Scientist: The target is a bacterial polymerase nucleotidyl transferase domain-containing protein: MAKARQEIKRIIKRYAIELEKLGIITKKIMIYGSYAKGHPREGSDIDLLVISEDFKGRNLRERLEILGLAAGRVFEPIEARGYTEEEIIDKERGSFLDEIVTNGIAVSL

The starting binder is a nanobody, numbered sequentially along its chain: QLQLVESGGGLVQAGGSMRLSCAASRNIADYTVGWHRQAPGKQRELVAKIIGVTPDYADSVKGRFTISRDNTKNTVYLQMNSLKVEDTAVYYCAALHLGSTRMYWGQGTQVTVSS

Backbone model:
Amino acid sequence: MAKARQEIKRIIKRYAIELEKLGIITKKIMIYGSYAKGHPREGSDIDLLVISEDFKGRNLRERLEILGLAAGRVFEPIEARGYTEEEIIDKERGSFLDEIVTNGIAVSL
Amino acid sequence: QLQLVESGGGLVQAGGSMRLSCAASRNIADYTVGWHRQAPGKQRELVAKIIGVTPDYADSVKGRFTISRDNTKNTVYLQMNSLKVEDTAVYYCAALHLGSTRMYWGQGTQVTVSS
Repeated sequence: MAKARQEIKRIIKRYAIELEKLGIITKKIMIYGSYAKGHPREGSDIDLLVISEDFKGRNLRERLEILGLAAGRVFEPIEARGYTEEEIIDKERGSFLDEIVTNGIAVSL
Repeated sequence: QLQLVESGGGLVQAGGSMRLSCAASRNIADYTVGWHRQAPGKQRELVAKIIGVTPDYADSVKGRFTISRDNTKNTVYLQMNSLKVEDTAVYYCAALHLGSTRMYWGQGTQVTVSS
């Protein structure tokens, strides 16, 4: 049985806490993928877009390592991507990032 | 690819004890390892994990369950004491490589606690 929306929100709140311990204060987290589209299956990844100014100066590999360390601390199947707000504002129309920002579900922390 | 195989599940009376084992197909020293469980009609929930040498537990099992690992045998253990009917579930071994978001799962082992 896939996780309910409320349980997903609890997992994301814990993820944000673990990111903060690693030096990433989250400004906004959005759900995308199957959980956002409403058809998750048992074992589905929790696809997240994490927006934080603390990603500035870190390349994609460095960001994924930090995001993965936090996922390991929560120990849930989180698949996250990290961007600065500037990168969100500067996103290319029609890009993958544009779709997530437009169609994803924002999580109240 | 990492493969995980659980064993040790079965039927136990409430108040009893049971030890689960999870054999990994390769060295797991660089993994966060642990256990989730899924009771009938419920979603899969975290039970216990080890990050490095530090165990962590769900509130519902603290003081009753002990997670450990033996990296020389590539094995993770869950010692379950003072079992309750509500501990009845399929227990899944899981592992996540440090700094990665890819989680590996075993096929699960059934634990049934009878009153």

Where do they meet?

Colleague: Around target Phe75, in a loop just beyond a helix bearing Leu69, Gly72 and Arg73. The nanobody gathers residues from all three CDRs and its framework around that ring. Every structure and binding effect we discuss is computed rather than measured.

Scientist: The first candidate combines Val33Thr in CDR1 and Ser100Thr in CDR3. The valine grazes target Phe75, and the serine target Gly68. What happens?

Colleague: The pair is predicted to be deleterious, so the starting design remains the incumbent, our best so far. No reliable pose emerges to show which change matters.

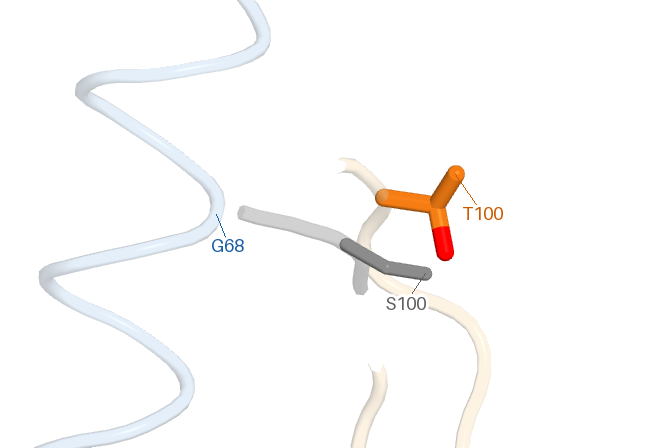
Ser100Thr near target Gly68, with the old side chain gray, the new one orange and the target blue. The close-ups each come from a single predicted structure, whose polar contacts are dashed; the description keeps to bonds found in a majority of the models.

Scientist: What about Val33Thr with Thr32Ile? Binder Thr32 rests against target Phe75.

Colleague: That is predicted to be damaging too, and its placement is uncertain. Both candidates put a hydroxyl at position 33, a possible shared liability.

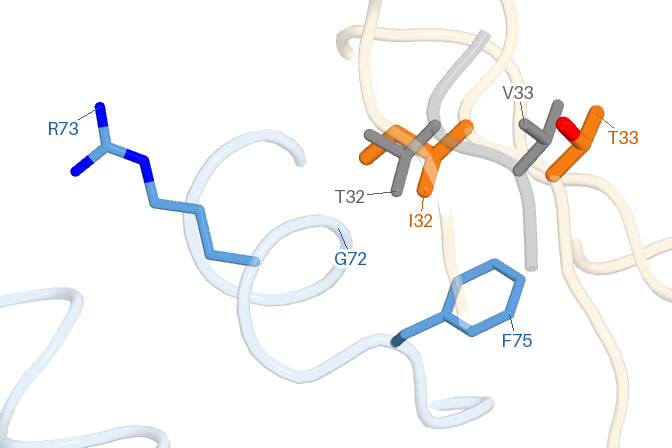
Thr32Ile and Val33Thr beside target Gly72, Arg73 and Phe75.

Scientist: Suppose Thr32Phe and Ser100Tyr put aromatics at the positions touching target Phe75 and Gly68?

Colleague: The prediction is deleterious, with no dependable pose. Either ring might crowd the target helix.

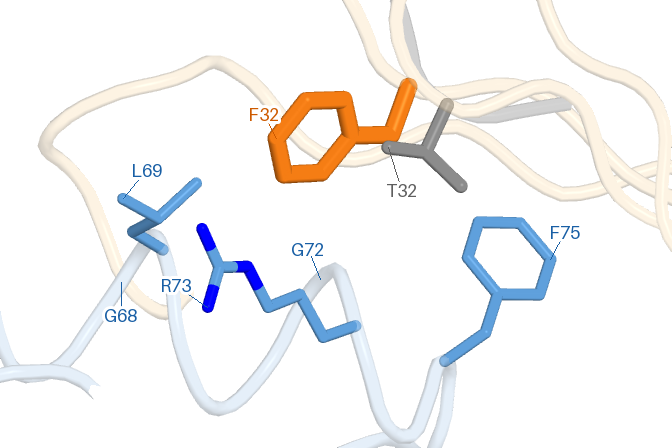
Thr32Phe with target Gly68, Leu69, Gly72, Arg73 and Phe75.

Scientist: And Ser100Tyr with Gly99Leu? That CDR3 glycine skims target Leu64, Glu65, Gly68 and Leu69.

Colleague: Together they are predicted to be damaging. The arrangement is unresolved, so excess bulk in the loop is only a guess.

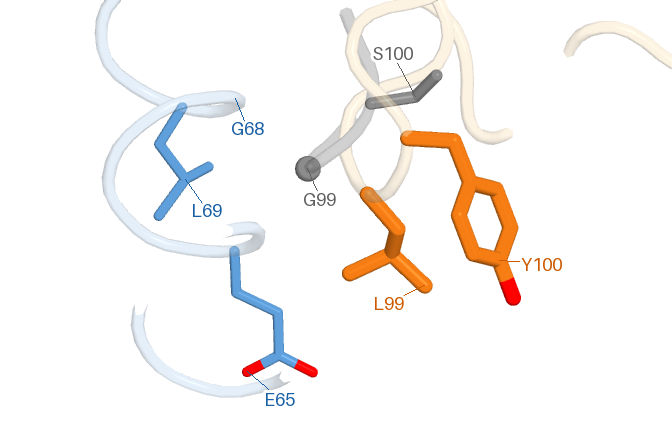
Gly99Leu and Ser100Tyr near target Glu65, Gly68 and Leu69.

Scientist: How does Thr32Leu fare with Ser100Thr, again at the contacts with target Phe75 and Gly68?

Colleague: It is predicted to be deleterious and gives no trustworthy pose. Leucine reaches farther than threonine and may not fit, though the pair doesn't isolate it.

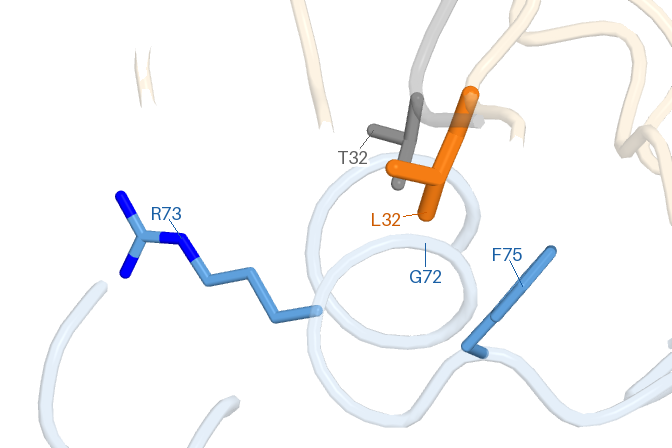
Thr32Leu beside target Gly72, Arg73 and Phe75.

Scientist: In CDR3, Leu96 lies against target Ala71, Gly72 and Phe75. What does Leu96Ser do?

Colleague: The change is predicted to be damaging. The binder has no clear placement, plausibly because a small polar serine cannot cover that nonpolar patch.

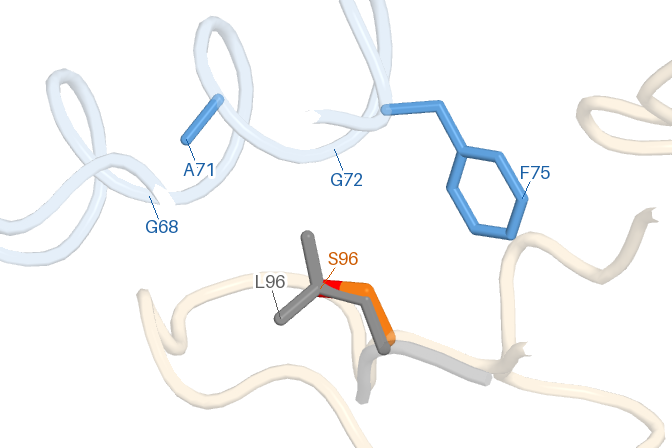
Leu96Ser with target Gly68, Ala71, Gly72 and Phe75.

Scientist: What about Thr32Val alone, replacing the threonine against target Phe75?

Colleague: It is predicted to be neutral, so the starting design stays. Valine keeps that contact and adds target Gly72, while binder Arg44 gains a backbone hydrogen bond to target Lys3. Swapping hydroxyl for methyl preserves the shape, which probably explains the tolerance.

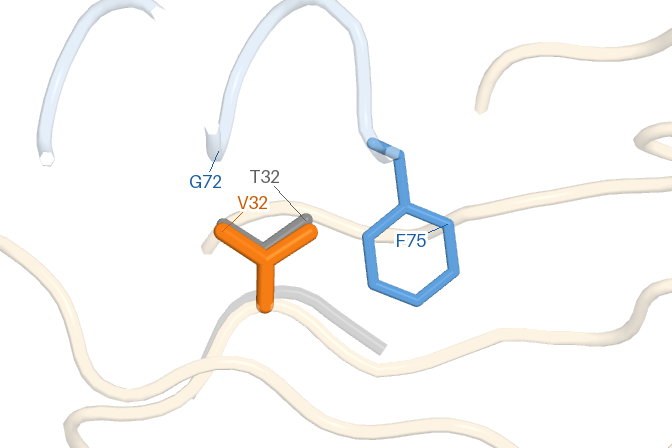
Thr32Val beside target Gly72 and Phe75.

Scientist: And Thr32Val with Gly99Leu, replacing both that threonine and the glycine skimming the target helix?

Colleague: This pair is predicted to be beneficial and becomes the incumbent. Val32 meets target Gly72 and Phe75, while Leu99 only brushes target Arg61 and Glu65. Binder Leu96 adds target Glu76, and binder Thr101 hydrogen-bonds to the backbone of target Ile78. Framework His36 and Gln43 lose their hydrogen bonds to the target backbone, and Gln43 leaves target Lys3.

Since valine alone is neutral, Leu99 seems to help, at least alongside it, perhaps by reseating CDR3. Its earlier setback could reflect Tyr100 or the absence of Val32.

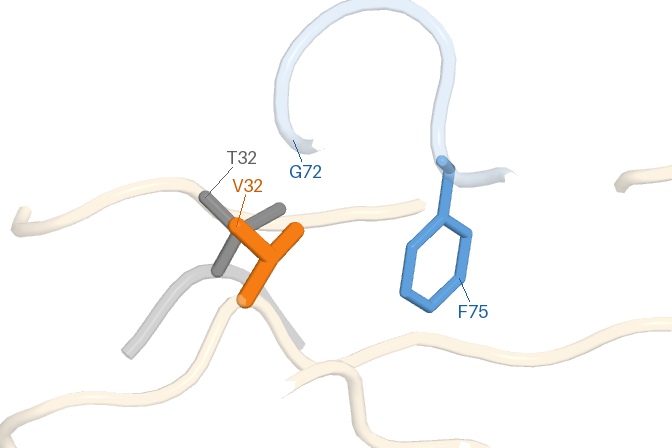
Thr32Val in the paired candidate, with target Gly72 and Phe75.

Scientist: From there, take Ile51Leu and Gly52Tyr in CDR2. The isoleucine touches target Arg73, and the glycine has no lasting contact.

Colleague: The combination is predicted to be advantageous, and both carry forward. Leu51 sits against target Leu69, Tyr52 finds no steady partner, and binder Leu99 settles onto target Leu64 and Glu65. Better nonpolar packing along the helix may explain it, but neither change can take sole credit.

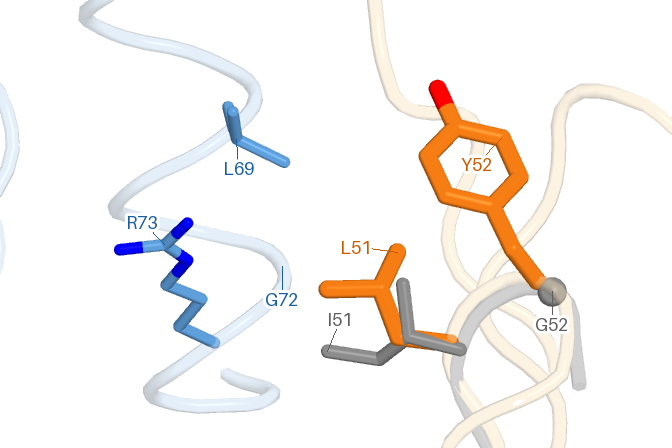
Ile51Leu and Gly52Tyr with target Leu69, Gly72 and Arg73.

Scientist: Binder Ser100 now makes no consistent target contact. What about Ser100Thr by itself?

Colleague: It is predicted to be beneficial and joins the incumbent. Threonine has no stable contact either, but neighboring Leu99 now lies against target Arg61. The branched side chain may steady the loop. Its earlier losses may come from the accompanying changes or the different background.

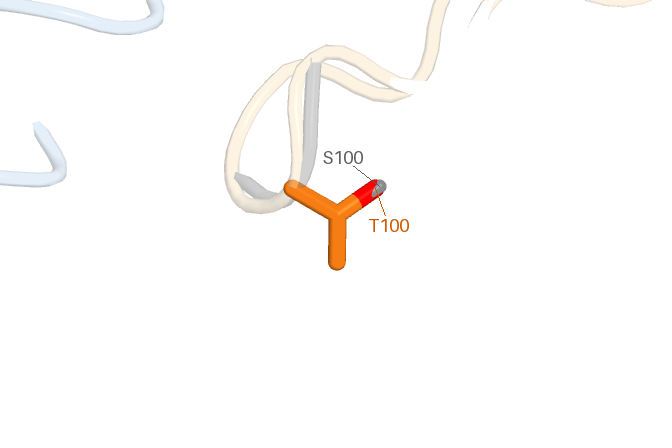
Ser100Thr, with no target residue near enough to draw.

Scientist: Binder Leu51 and Leu98 both touch target Leu69. What follows from Leu51Glu with Leu98Tyr?

Colleague: They are predicted to be strongly damaging, leaving no credible pose. A charge and a larger, partly polar ring probably suit that leucine poorly, though their effects can't be separated.

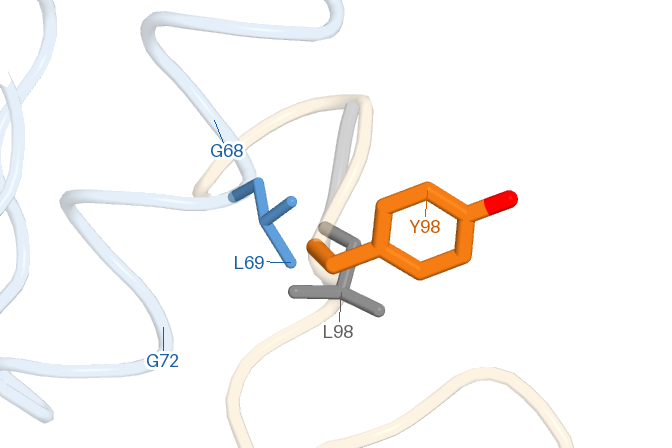
Leu98Tyr near target Gly68, Leu69 and Gly72.

Scientist: Consider Val33Ala with Leu96Phe. The valine grazes target Phe75, and the leucine rests on target Phe75 and Glu76.

Colleague: A large deleterious effect is predicted. Ala33 still grazes the ring, and Phe96 meets target Ala71, Gly72 and Phe75. However, binder Leu51 loses target Leu69, and binder Leu99 loses target Arg61 and Leu64. The pair may shift the binder away from the helix.

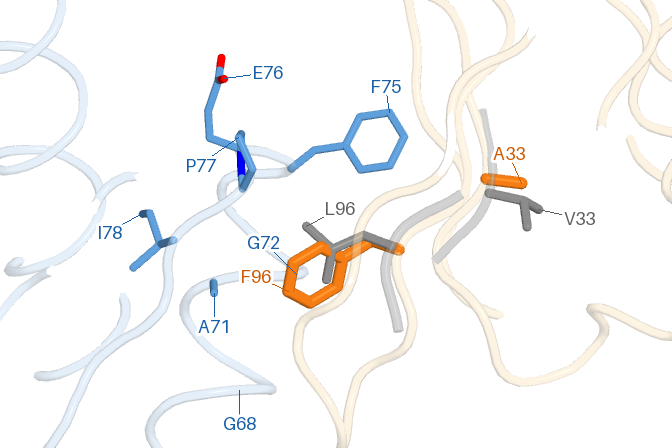
Leu96Phe and Val33Ala amid target Ala71, Gly72, Phe75 and Glu76.

Scientist: What of Leu96Lys with Leu99Trp? The first leucine covers target Phe75 and Glu76, the second target Arg61, Leu64 and Glu65.

Colleague: That candidate is predicted to be severely damaging, and its pose is uncertain. Burying lysine could be costly despite the nearby glutamate, and tryptophan could be too large.

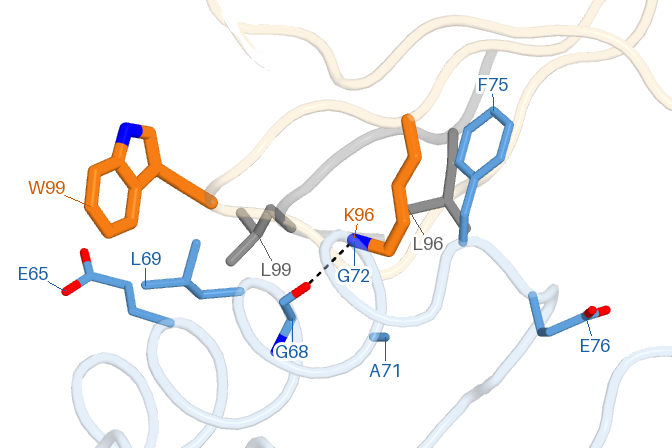
Leu96Lys and Leu99Trp with target residues including Glu65, Leu69, Phe75 and Glu76.

Scientist: In CDR3, Ala95 only brushes target Phe75. How about Ala95Arg?

Colleague: It is predicted to be strongly deleterious. Arginine makes the same faint contact, so the contacts don't explain this. It might disturb the nanobody's own packing.

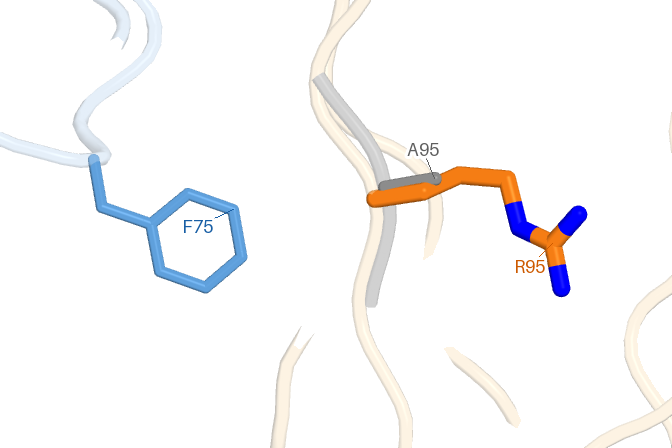
Ala95Arg near target Phe75.

Scientist: And Val33Met with Met103Phe? The valine skims target Phe75, while the CDR3 methionine spans target Phe75, Glu76 and Pro77.

Colleague: The pair is predicted to be damaging. Both positions keep their contacts, but binder Leu99 loses target Arg61, and binder Thr101 loses its packing against target Ala71 and Ile78. Added bulk may displace CDR3.

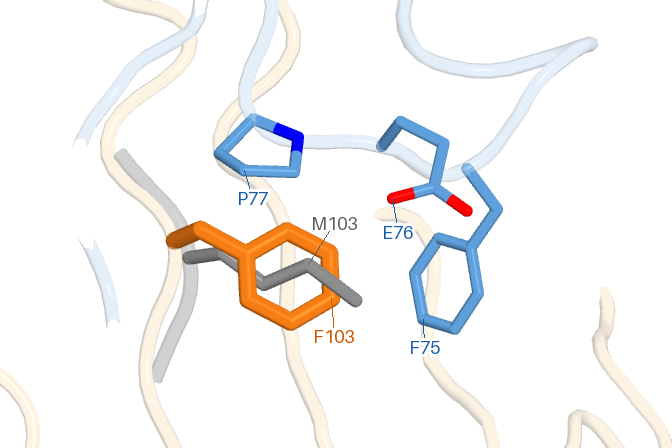
Met103Phe beside target Phe75, Glu76 and Pro77.

Scientist: Binder Val32 sits against target Gly72 and Phe75. What does Val32Leu do?

Colleague: It is predicted to be highly deleterious, with no convincing pose. This single change suggests a tight space, consistent with the earlier pairs containing isoleucine, phenylalanine or leucine here.

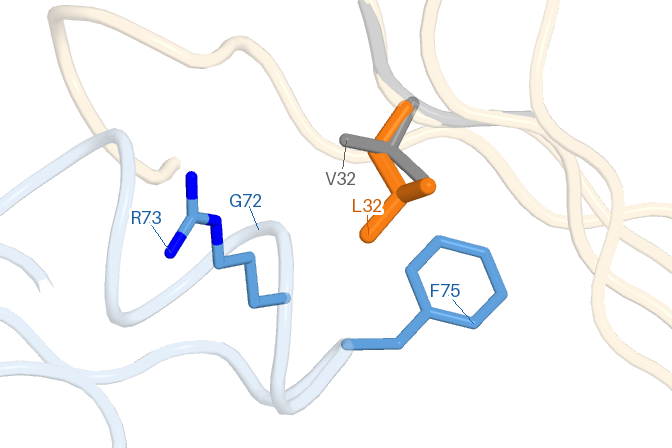
Val32Leu laid onto the earlier design's pose, with target Gly72, Arg73 and Phe75.

Scientist: Which design is best overall?

Colleague: The one carrying Thr32Val, Ile51Leu, Gly52Tyr, Gly99Leu and Ser100Thr. Together these are predicted to be highly advantageous over the start, with a confidently modelled interface: QLQLVESGGGLVQAGGSMRLSCAASRNIADYVVGWHRQAPGKQRELVAKILYVTPDYADSVKGRFTISRDNTKNTVYLQMNSLKVEDTAVYYCAALHLLTTRMYWGQGTQVTVSS

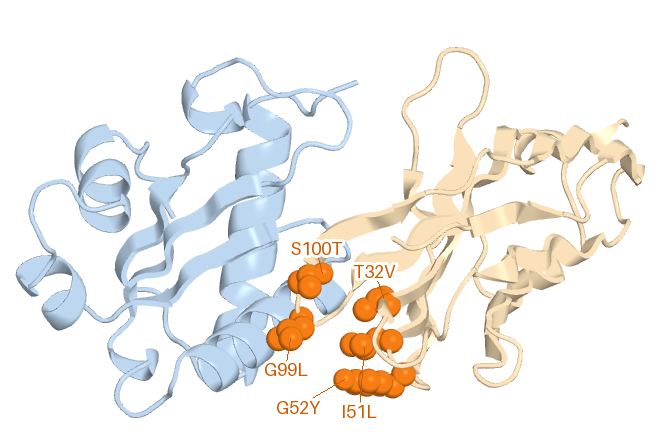
The final complex, with the target pale blue, the binder pale orange and the changed side chains as orange spheres.

Scientist: So what does this target want from a binder?

Colleague: The predictions favor a snug, largely nonpolar pocket for target Phe75, built from binder Val32, His36, Leu46, Lys49, Ala94, Leu96 and Met103. Position 32 suits a small branched residue, valine or threonine, and position 96 suits leucine.

Along the helix, they favor binder leucines at 51 and 98 against target Leu69, and at 99 against target Arg61, Leu64 and Glu65. Binder Lys49 and Thr101 supply hydrogen bonds to the backbone of target Arg73 and Ile78, respectively, while binder Thr100 seems to help indirectly.

They argue against leucine at 32, arginine at 95 and serine at 96. Less certainly, since these come in pairs, they disfavor replacing Val33, placing charges at 51 or 96, and putting aromatics at 32, 96, 98, 99, 100 or 103.